The target, a DUF6894 domain-containing protein from Methylobacterium, had the sequence: MPVERYRFHCTDGEHAVIDRTGRWVRNPELIWSHAERVAREVMDSCGSQLDWSEWIVDIHDSKGRRAGMLNFTDVRDERQAA

The starting binder, a nanobody, had the sequence: QVQLVESGGGLVQAGGSLRLSCAASGSTSSILGMGWYRQAPGKQRELVATIQNNGFTRYADSVKGRFTISRDNAKNTVYLQMNSLKPEDTAVYYCRHNQWTGSRYESYWGQGTQVTVSS

The predicted pose of the binder on its target:
């Protein structure tokens, strides 16, 4: 499979953090782990206690088509403390 | 380019109901969030309700419990069910879609539909 550049934009429909760099990904299933990392970075930078309920990672493929979406609320700290 | 067409407005007595619809046409593949805003004469435009692609909804406090937003993704259409209408709900209601343009997110707005609630 050829390597493809994905973009990981974050938005709540009013505000956005635009991914101007993108990330080259060989295995398309890795886009989800990258999206989780991006969401954590945004929340860590802006305040993890803020209301992130409307925020998503809007994942675009190299042609600008939506490849997936990840809810910020699904990225919460999922420690293996159990 | 996307075009938004609102429908369903009109004159209704207090306590009545209306259902607004907003259909998107044109290049709709990148639509993300949809919503309804309203503007009464001499007032600023205010949010009424929004719905995101992930299903999250938000309502203005003044309409909670009375208004319900929903969407039909297959038709790129957003609906606003307005129940228990009050004279203070009188306004022009505008549909908004948030859409990726290839470089940024932009809002697209309908022309508006008048809702008039008589006492």

The site on the target comprised strand residues, including His9, Thr11, Ile56, Asp58, His60, Met69 and Asn71, and loops carrying Gly13, Glu14, Ser53, Glu54 and Arg66. Residues are numbered sequentially along each chain, without an antibody numbering scheme. All structures and binding effects were computed, so each is a prediction rather than a measurement.

## Leu32Met + Trp100Thr

In the starting binder, Leu32 of CDR1 rested against target Ile56, while Trp100 of CDR3 covered target His9, Ile18 and His60 and hydrogen-bonded to the last. With Leu32Met + Trp100Thr, the complex was predicted to form far less readily. No reliable binding mode emerged. Losing the broad indole ring was a plausible cause, although neither replacement was tested alone.

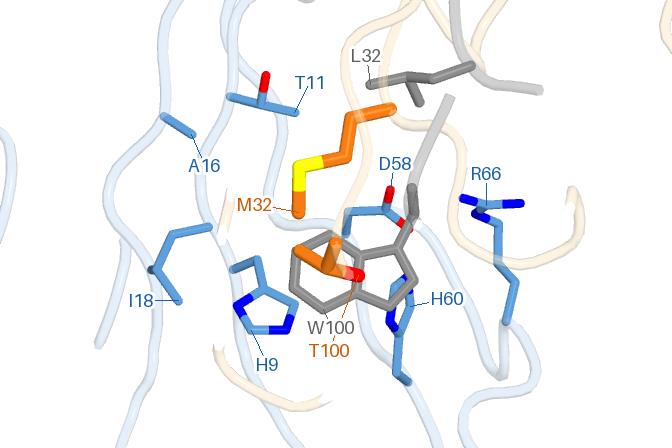
Leu32Met + Trp100Thr near target His9, Ile18 and His60, with old side chains gray, new ones orange and target residues blue. In every panel, a dashed line is a polar contact in that particular model; some don't hold up in repeat predictions, and the text doesn't count them.

## Arg58Tyr

Binder Arg58, in CDR2, lay against target Glu54 and formed a salt bridge with it. According to the model, Arg58Tyr likely diminished binding greatly. The mutant could not be placed with confidence, suggesting that a neutral ring was a poor substitute for a flexible cation beside this acidic loop.

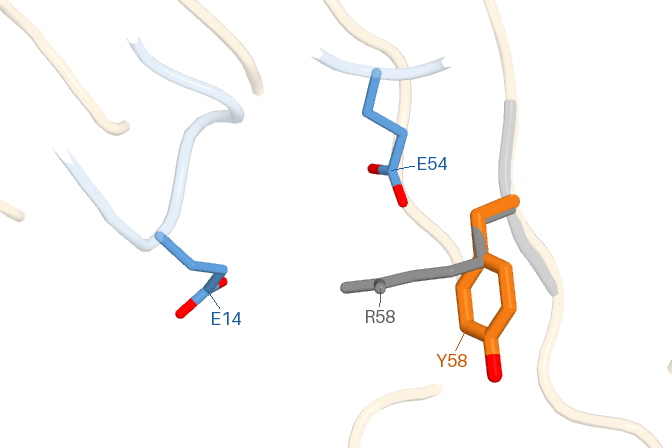
Arg58Tyr laid onto the earlier pose, with target Glu14 and Glu54.

## Leu32His + Tyr105Pro

Binder Leu32 touched target Ile56, and Tyr105 of CDR3 spanned target His9, Thr11, Ala16 and Ile18 while hydrogen-bonding to Asp58. For Leu32His + Tyr105Pro, the model indicated impaired binding. The binder adopted a different pose, with His32 grazing target Met69 and Pro105 meeting target Asp12 and Ile56. Proline lacks both the aromatic surface and the hydroxyl of tyrosine, which may have contributed.

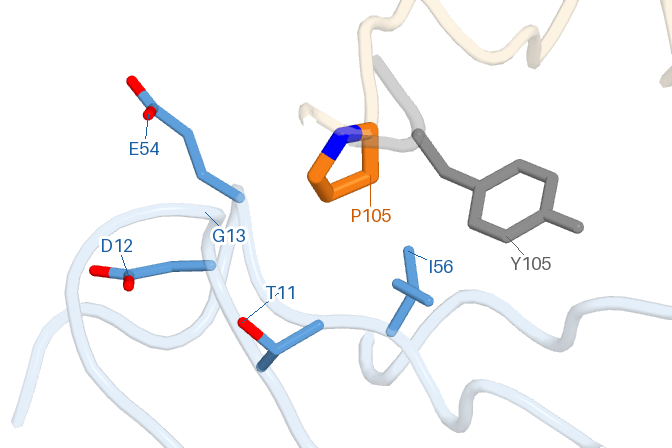
Tyr105Pro, with the old binder laid onto the new pose near target Asp12 and Ile56.

## Phe56Tyr

Binder Phe56, in CDR2, leaned on target Ser53 and Glu54. After Phe56Tyr, the complex was expected to form about as readily. Tyrosine kept the same partners, so its hydroxyl apparently added little, and phenylalanine was retained.

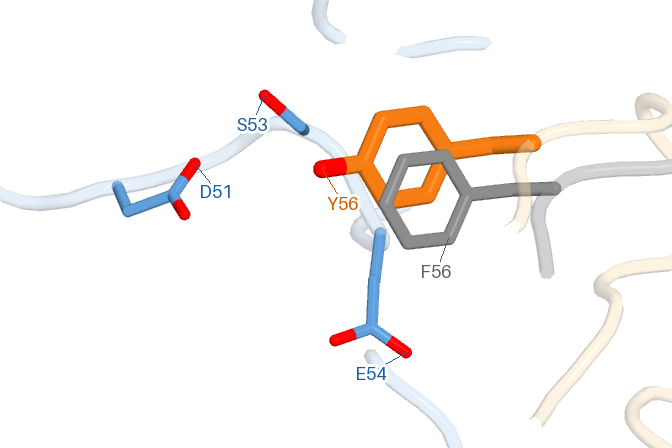
Phe56Tyr beside target Asp51, Ser53 and Glu54.

## Leu32Val + Tyr105His

This mutant altered the binder's Leu32, next to target Ile56, and Tyr105, the hydrogen-bond partner of target Asp58. The model suggested that Leu32Val + Tyr105His likely weakened binding. No dependable pose was found. Both new side chains were smaller and may have covered the strands less completely.

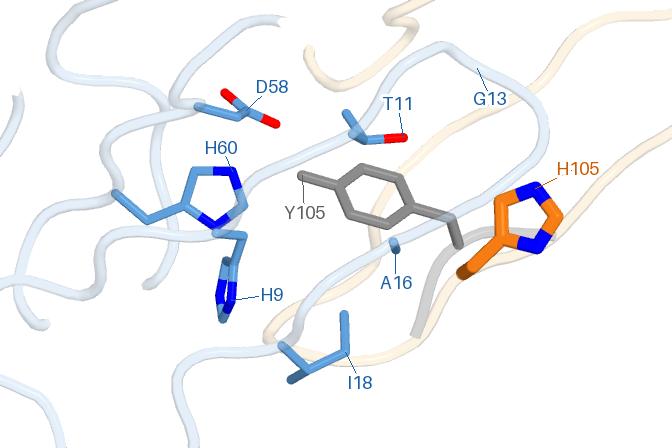
Tyr105His laid onto the earlier pose, with target His9, Thr11 and Asp58.

## Arg96Asn

Binder Arg96, in CDR3, hydrogen-bonded to the backbone of target Gly13 and formed a salt bridge with Glu14. The prediction for Arg96Asn was severely impaired binding. The arrangement of the complex became uncertain, probably because asparagine offered neither the reach nor the charge of arginine.

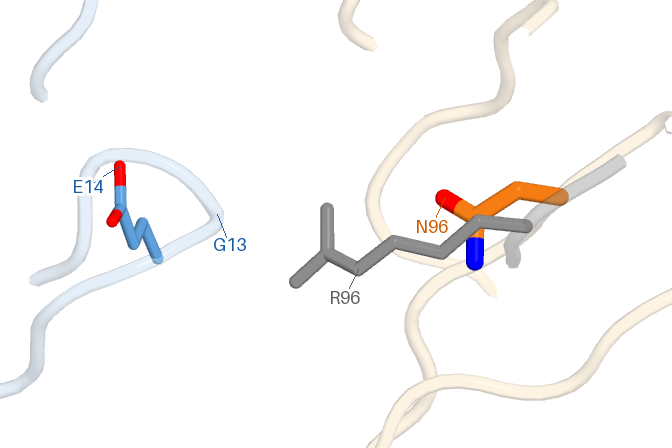
Arg96Asn beside target Gly13 and Glu14.

## Glu106Gln

Binder Glu106, in CDR3, had no persistent contact with the target. With Glu106Gln, the complex was predicted to form about as readily as before. Glutamine likewise found no lasting partner and was not carried forward.

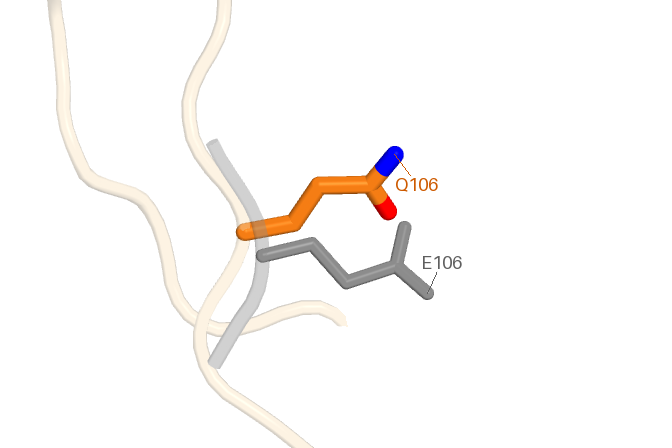
Glu106Gln, with no target residue close enough to be drawn.

## Asn54Gln + Arg96Ser

Binder Asn54, in CDR2, touched and hydrogen-bonded to target Asn71, while Arg96 held target Gly13 and Glu14. By the model's account, Asn54Gln + Arg96Ser likely diminished binding. Gln54 lay against target Ile56, Ser96 made no stable contact, and binder Tyr37 and Asn98 lost their contacts with target Glu14 and Gly13, respectively. Binder Arg58 gained a salt bridge to Glu14, perhaps partly offsetting the missing arginine.

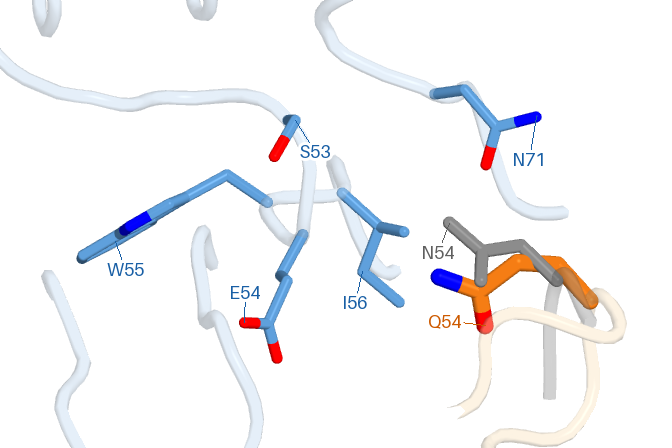
Asn54Gln near target Glu54, Ile56 and Asn71.

## Leu32Pro + Arg96Ile

The binder's Leu32 met target Ile56, and its Arg96 paired with target Glu14. For Leu32Pro + Arg96Ile, the computed result was greatly impaired binding. No trustworthy pose remained. Proline may have distorted CDR1, and isoleucine could not form a salt bridge, but these effects could not be separated.

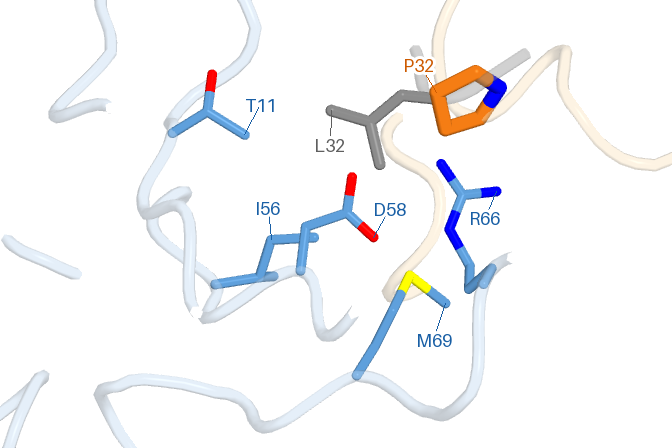
Leu32Pro laid onto the earlier pose, with target Thr11, Ile56 and Asp58.

## Arg58Phe

Binder Arg58 was the salt-bridge partner of target Glu54. After Arg58Phe, the complex was expected to form far less readily. As with tyrosine, the binder had no well-defined placement, reinforcing the inference that this position suited a long, charged side chain. The starting sequence remained the best design so far.

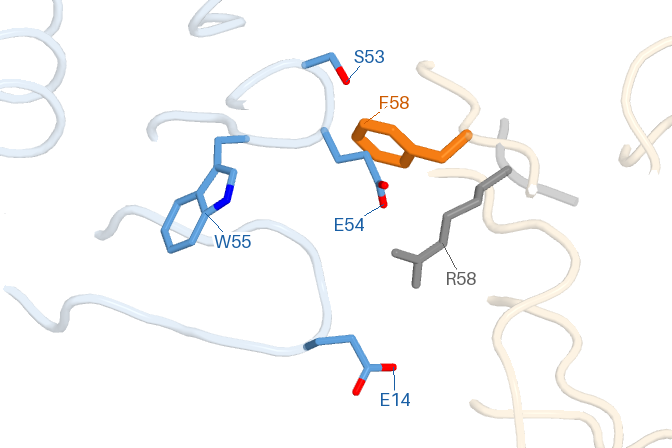
Arg58Phe near target Glu14, Ser53 and Glu54.

## Ser30Asn + Asn53Asp

Binder Ser30, in CDR1, only brushed target Arg66, and Asn53, in CDR2, rested on target Met69. According to the model, Ser30Asn + Asn53Asp likely enhanced binding, and this mutant became the best design so far. Asn30 lay against Arg66 and hydrogen-bonded to the target backbone at Gly64 and Arg66. Asp53 kept the Met69 contact and added a salt bridge to Arg66.

Binder Gln52 and Asn54 also settled against Met69, although they and Tyr37 lost their earlier hydrogen bonds. Giving the target's arginine a countercharge and a polar neighbour plausibly outweighed those losses, but the gain could be credited only to the pair.

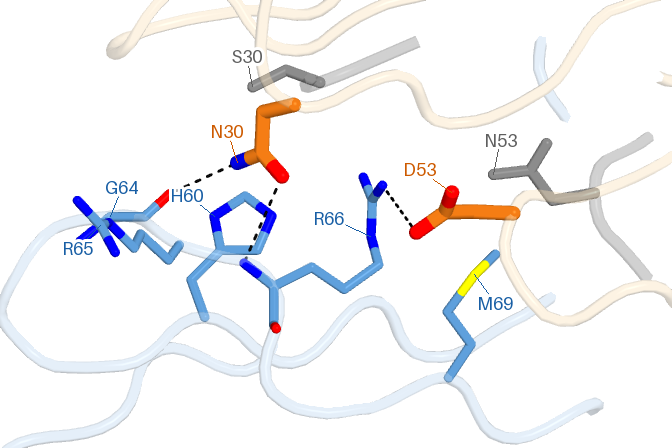
Ser30Asn + Asn53Asp near target Gly64, Arg66 and Met69.

## Leu32Val + Phe56Gln

Binder Leu32 now contacted target Thr11, Ile56 and Asp58, whereas Phe56 only skimmed target Asn71. For Leu32Val + Phe56Gln, the model indicated impaired binding, and neither was kept. Val32 reached only Thr11, and Gln56 hydrogen-bonded to the backbone of target Ser53. Hydrogen bonds gained here and elsewhere apparently did not make up for reduced packing, which extended to binder Asp53 and Tyr105.

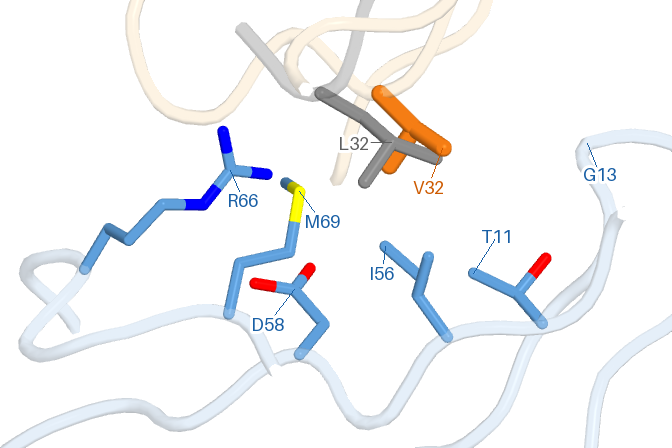
Leu32Val near target Thr11, Ile56 and Asp58.

## Gly33Met

Binder Gly33, in CDR1, made no consistent contact with the target. With Gly33Met, the complex was predicted to form more readily, and the replacement joined the best design so far. Met33 pressed against target Gly13, while binder Asn30 lost its hydrogen bond to the backbone of target Arg66. The flexible, nonpolar side chain may have filled space that glycine left empty.

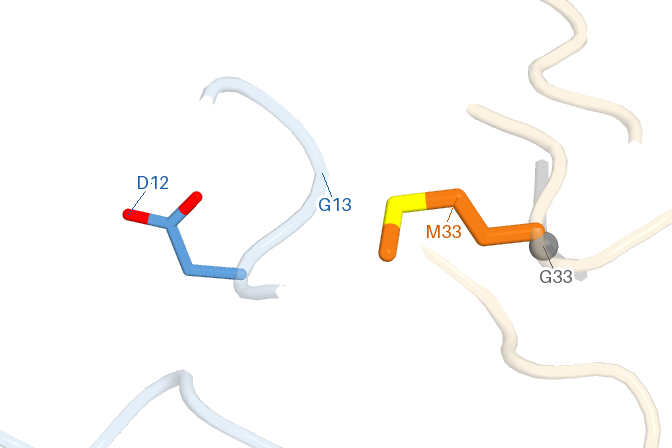
Gly33Met beside target Asp12 and Gly13.

## Ile31Val + Leu32His

Binder Ile31 hydrogen-bonded through its backbone to target Arg66, and Leu32 sat on target Thr11, Ile56 and Asp58. The model suggested that Ile31Val + Leu32His likely weakened binding sharply. Neither new residue held a stable contact, despite added packing by binder Arg96 and Asn98. Polar histidine may have fitted poorly where leucine had been, though valine could also have contributed.

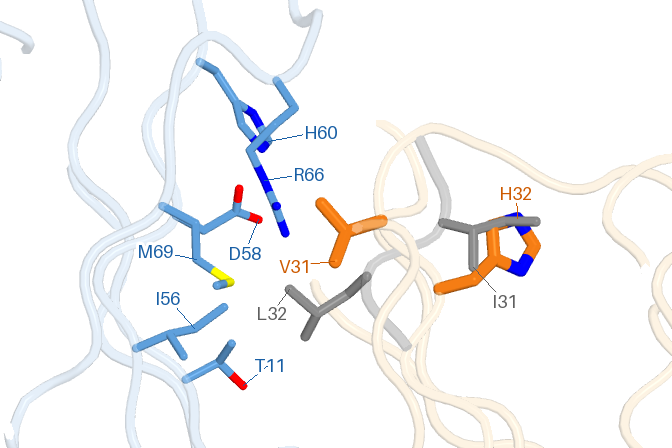
Ile31Val + Leu32His near target Thr11, Ile56, Asp58 and Arg66.

## Leu32Val

Here binder Leu32, still spanning target Thr11, Ile56 and Asp58, was replaced alone. The prediction for Leu32Val was impaired binding. Valine again reached only Thr11, and contacts shifted elsewhere in the interface. Since both residues are hydrophobic, the extra length of leucine was probably what mattered.

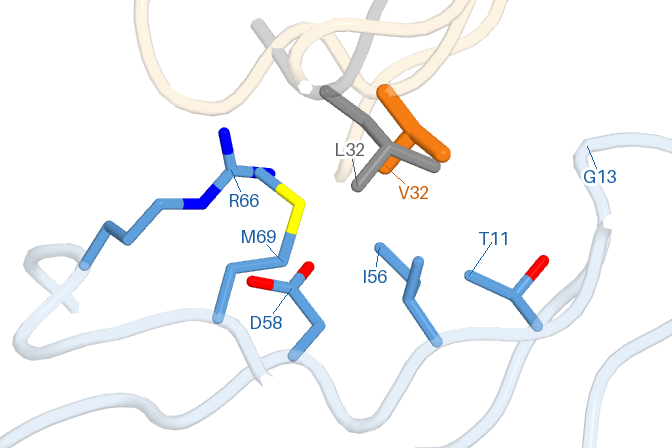
Leu32Val with target Thr11, Ile56, Asp58 and Met69.

## Asn98Ser

Binder Asn98, in CDR3, hydrogen-bonded to the backbone of target Gly13. After Asn98Ser, the complex was expected to form more readily, making this the best design so far. Serine preserved the bond and also nestled against Gly13. Binder framework residues Tyr37 and Leu47 engaged target Glu54, and binder Gln52 hydrogen-bonded to target Asn71.

Binder Arg96 exchanged target Gly13 and Glu14 for the Asp12 backbone and a salt bridge with Glu54, while binder Arg58 now lay against target Ser53. The smaller side chain may have allowed the surfaces to settle into a better fit.

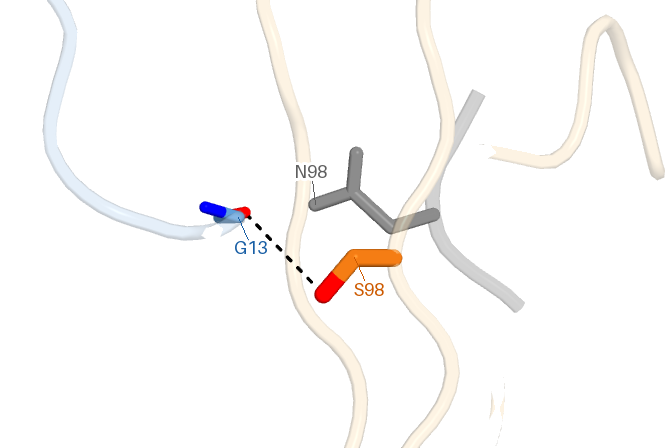
Asn98Ser beside target Gly13.

## Glu106Gln in a new background

Binder Glu106 now lay in marginal contact with target Gly13. By the model's account, Glu106Gln likely had no appreciable effect on binding. Glutamine remained equally peripheral. Binder Arg96 regained its salt bridge to target Glu14 without evident benefit, and the replacement was not kept.

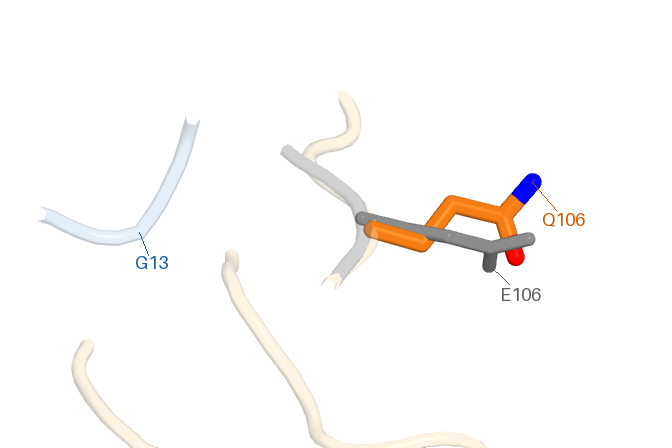
Glu106Gln beside target Gly13.

## The resulting design

The best design overall carried Ser30Asn + Gly33Met + Asn53Asp + Asn98Ser and had the sequence: QVQLVESGGGLVQAGGSLRLSCAASGSTSNILMMGWYRQAPGKQRELVATIQDNGFTRYADSVKGRFTISRDNAKNTVYLQMNSLKPEDTAVYYCRHSQWTGSRYESYWGQGTQVTVSS

It was predicted to bind far better than the starting nanobody, and its interface was modelled with confidence.

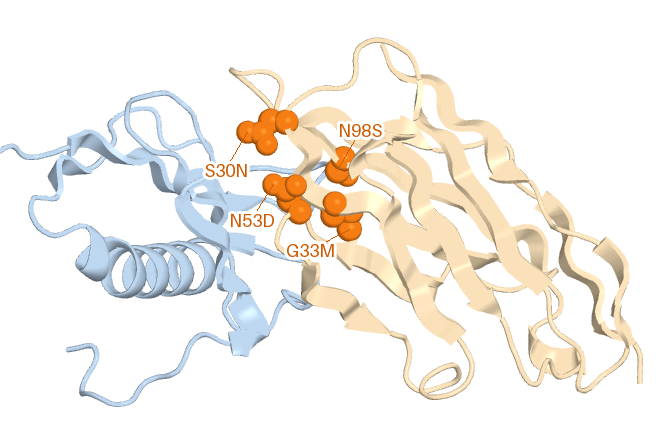
The final complex, with the target pale blue, the binder pale orange and side chains that differ from the start as orange spheres.

The predictions favored a binder that covered the target's strands with large nonpolar and aromatic side chains. Binder Leu32 reached target Thr11, Ile56, Asp58 and Met69, while Trp100 and Tyr105 shared the surface around target His9 and Ile18, the tyrosine also hydrogen-bonding to Asp58. At the loops, they favored polar and charged partners: binder Asn30, Asp53 and the Ile31 backbone around target Arg66, and binder Arg58 and Arg96 by target Ser53 and Glu54. Near target Gly13, a small hydrogen-bonding serine was preferred at binder position 98. Methionine was preferred to glycine at position 33, although its contact was not evident in the final interface.

The predictions argued against placing aromatic rings at binder position 58, removing the arginine at 96 or shortening Leu32. Mutants lacking Trp100 or Tyr105 also fared worse, but each carried a Leu32 replacement too, so the case for those rings rested mainly on their contacts.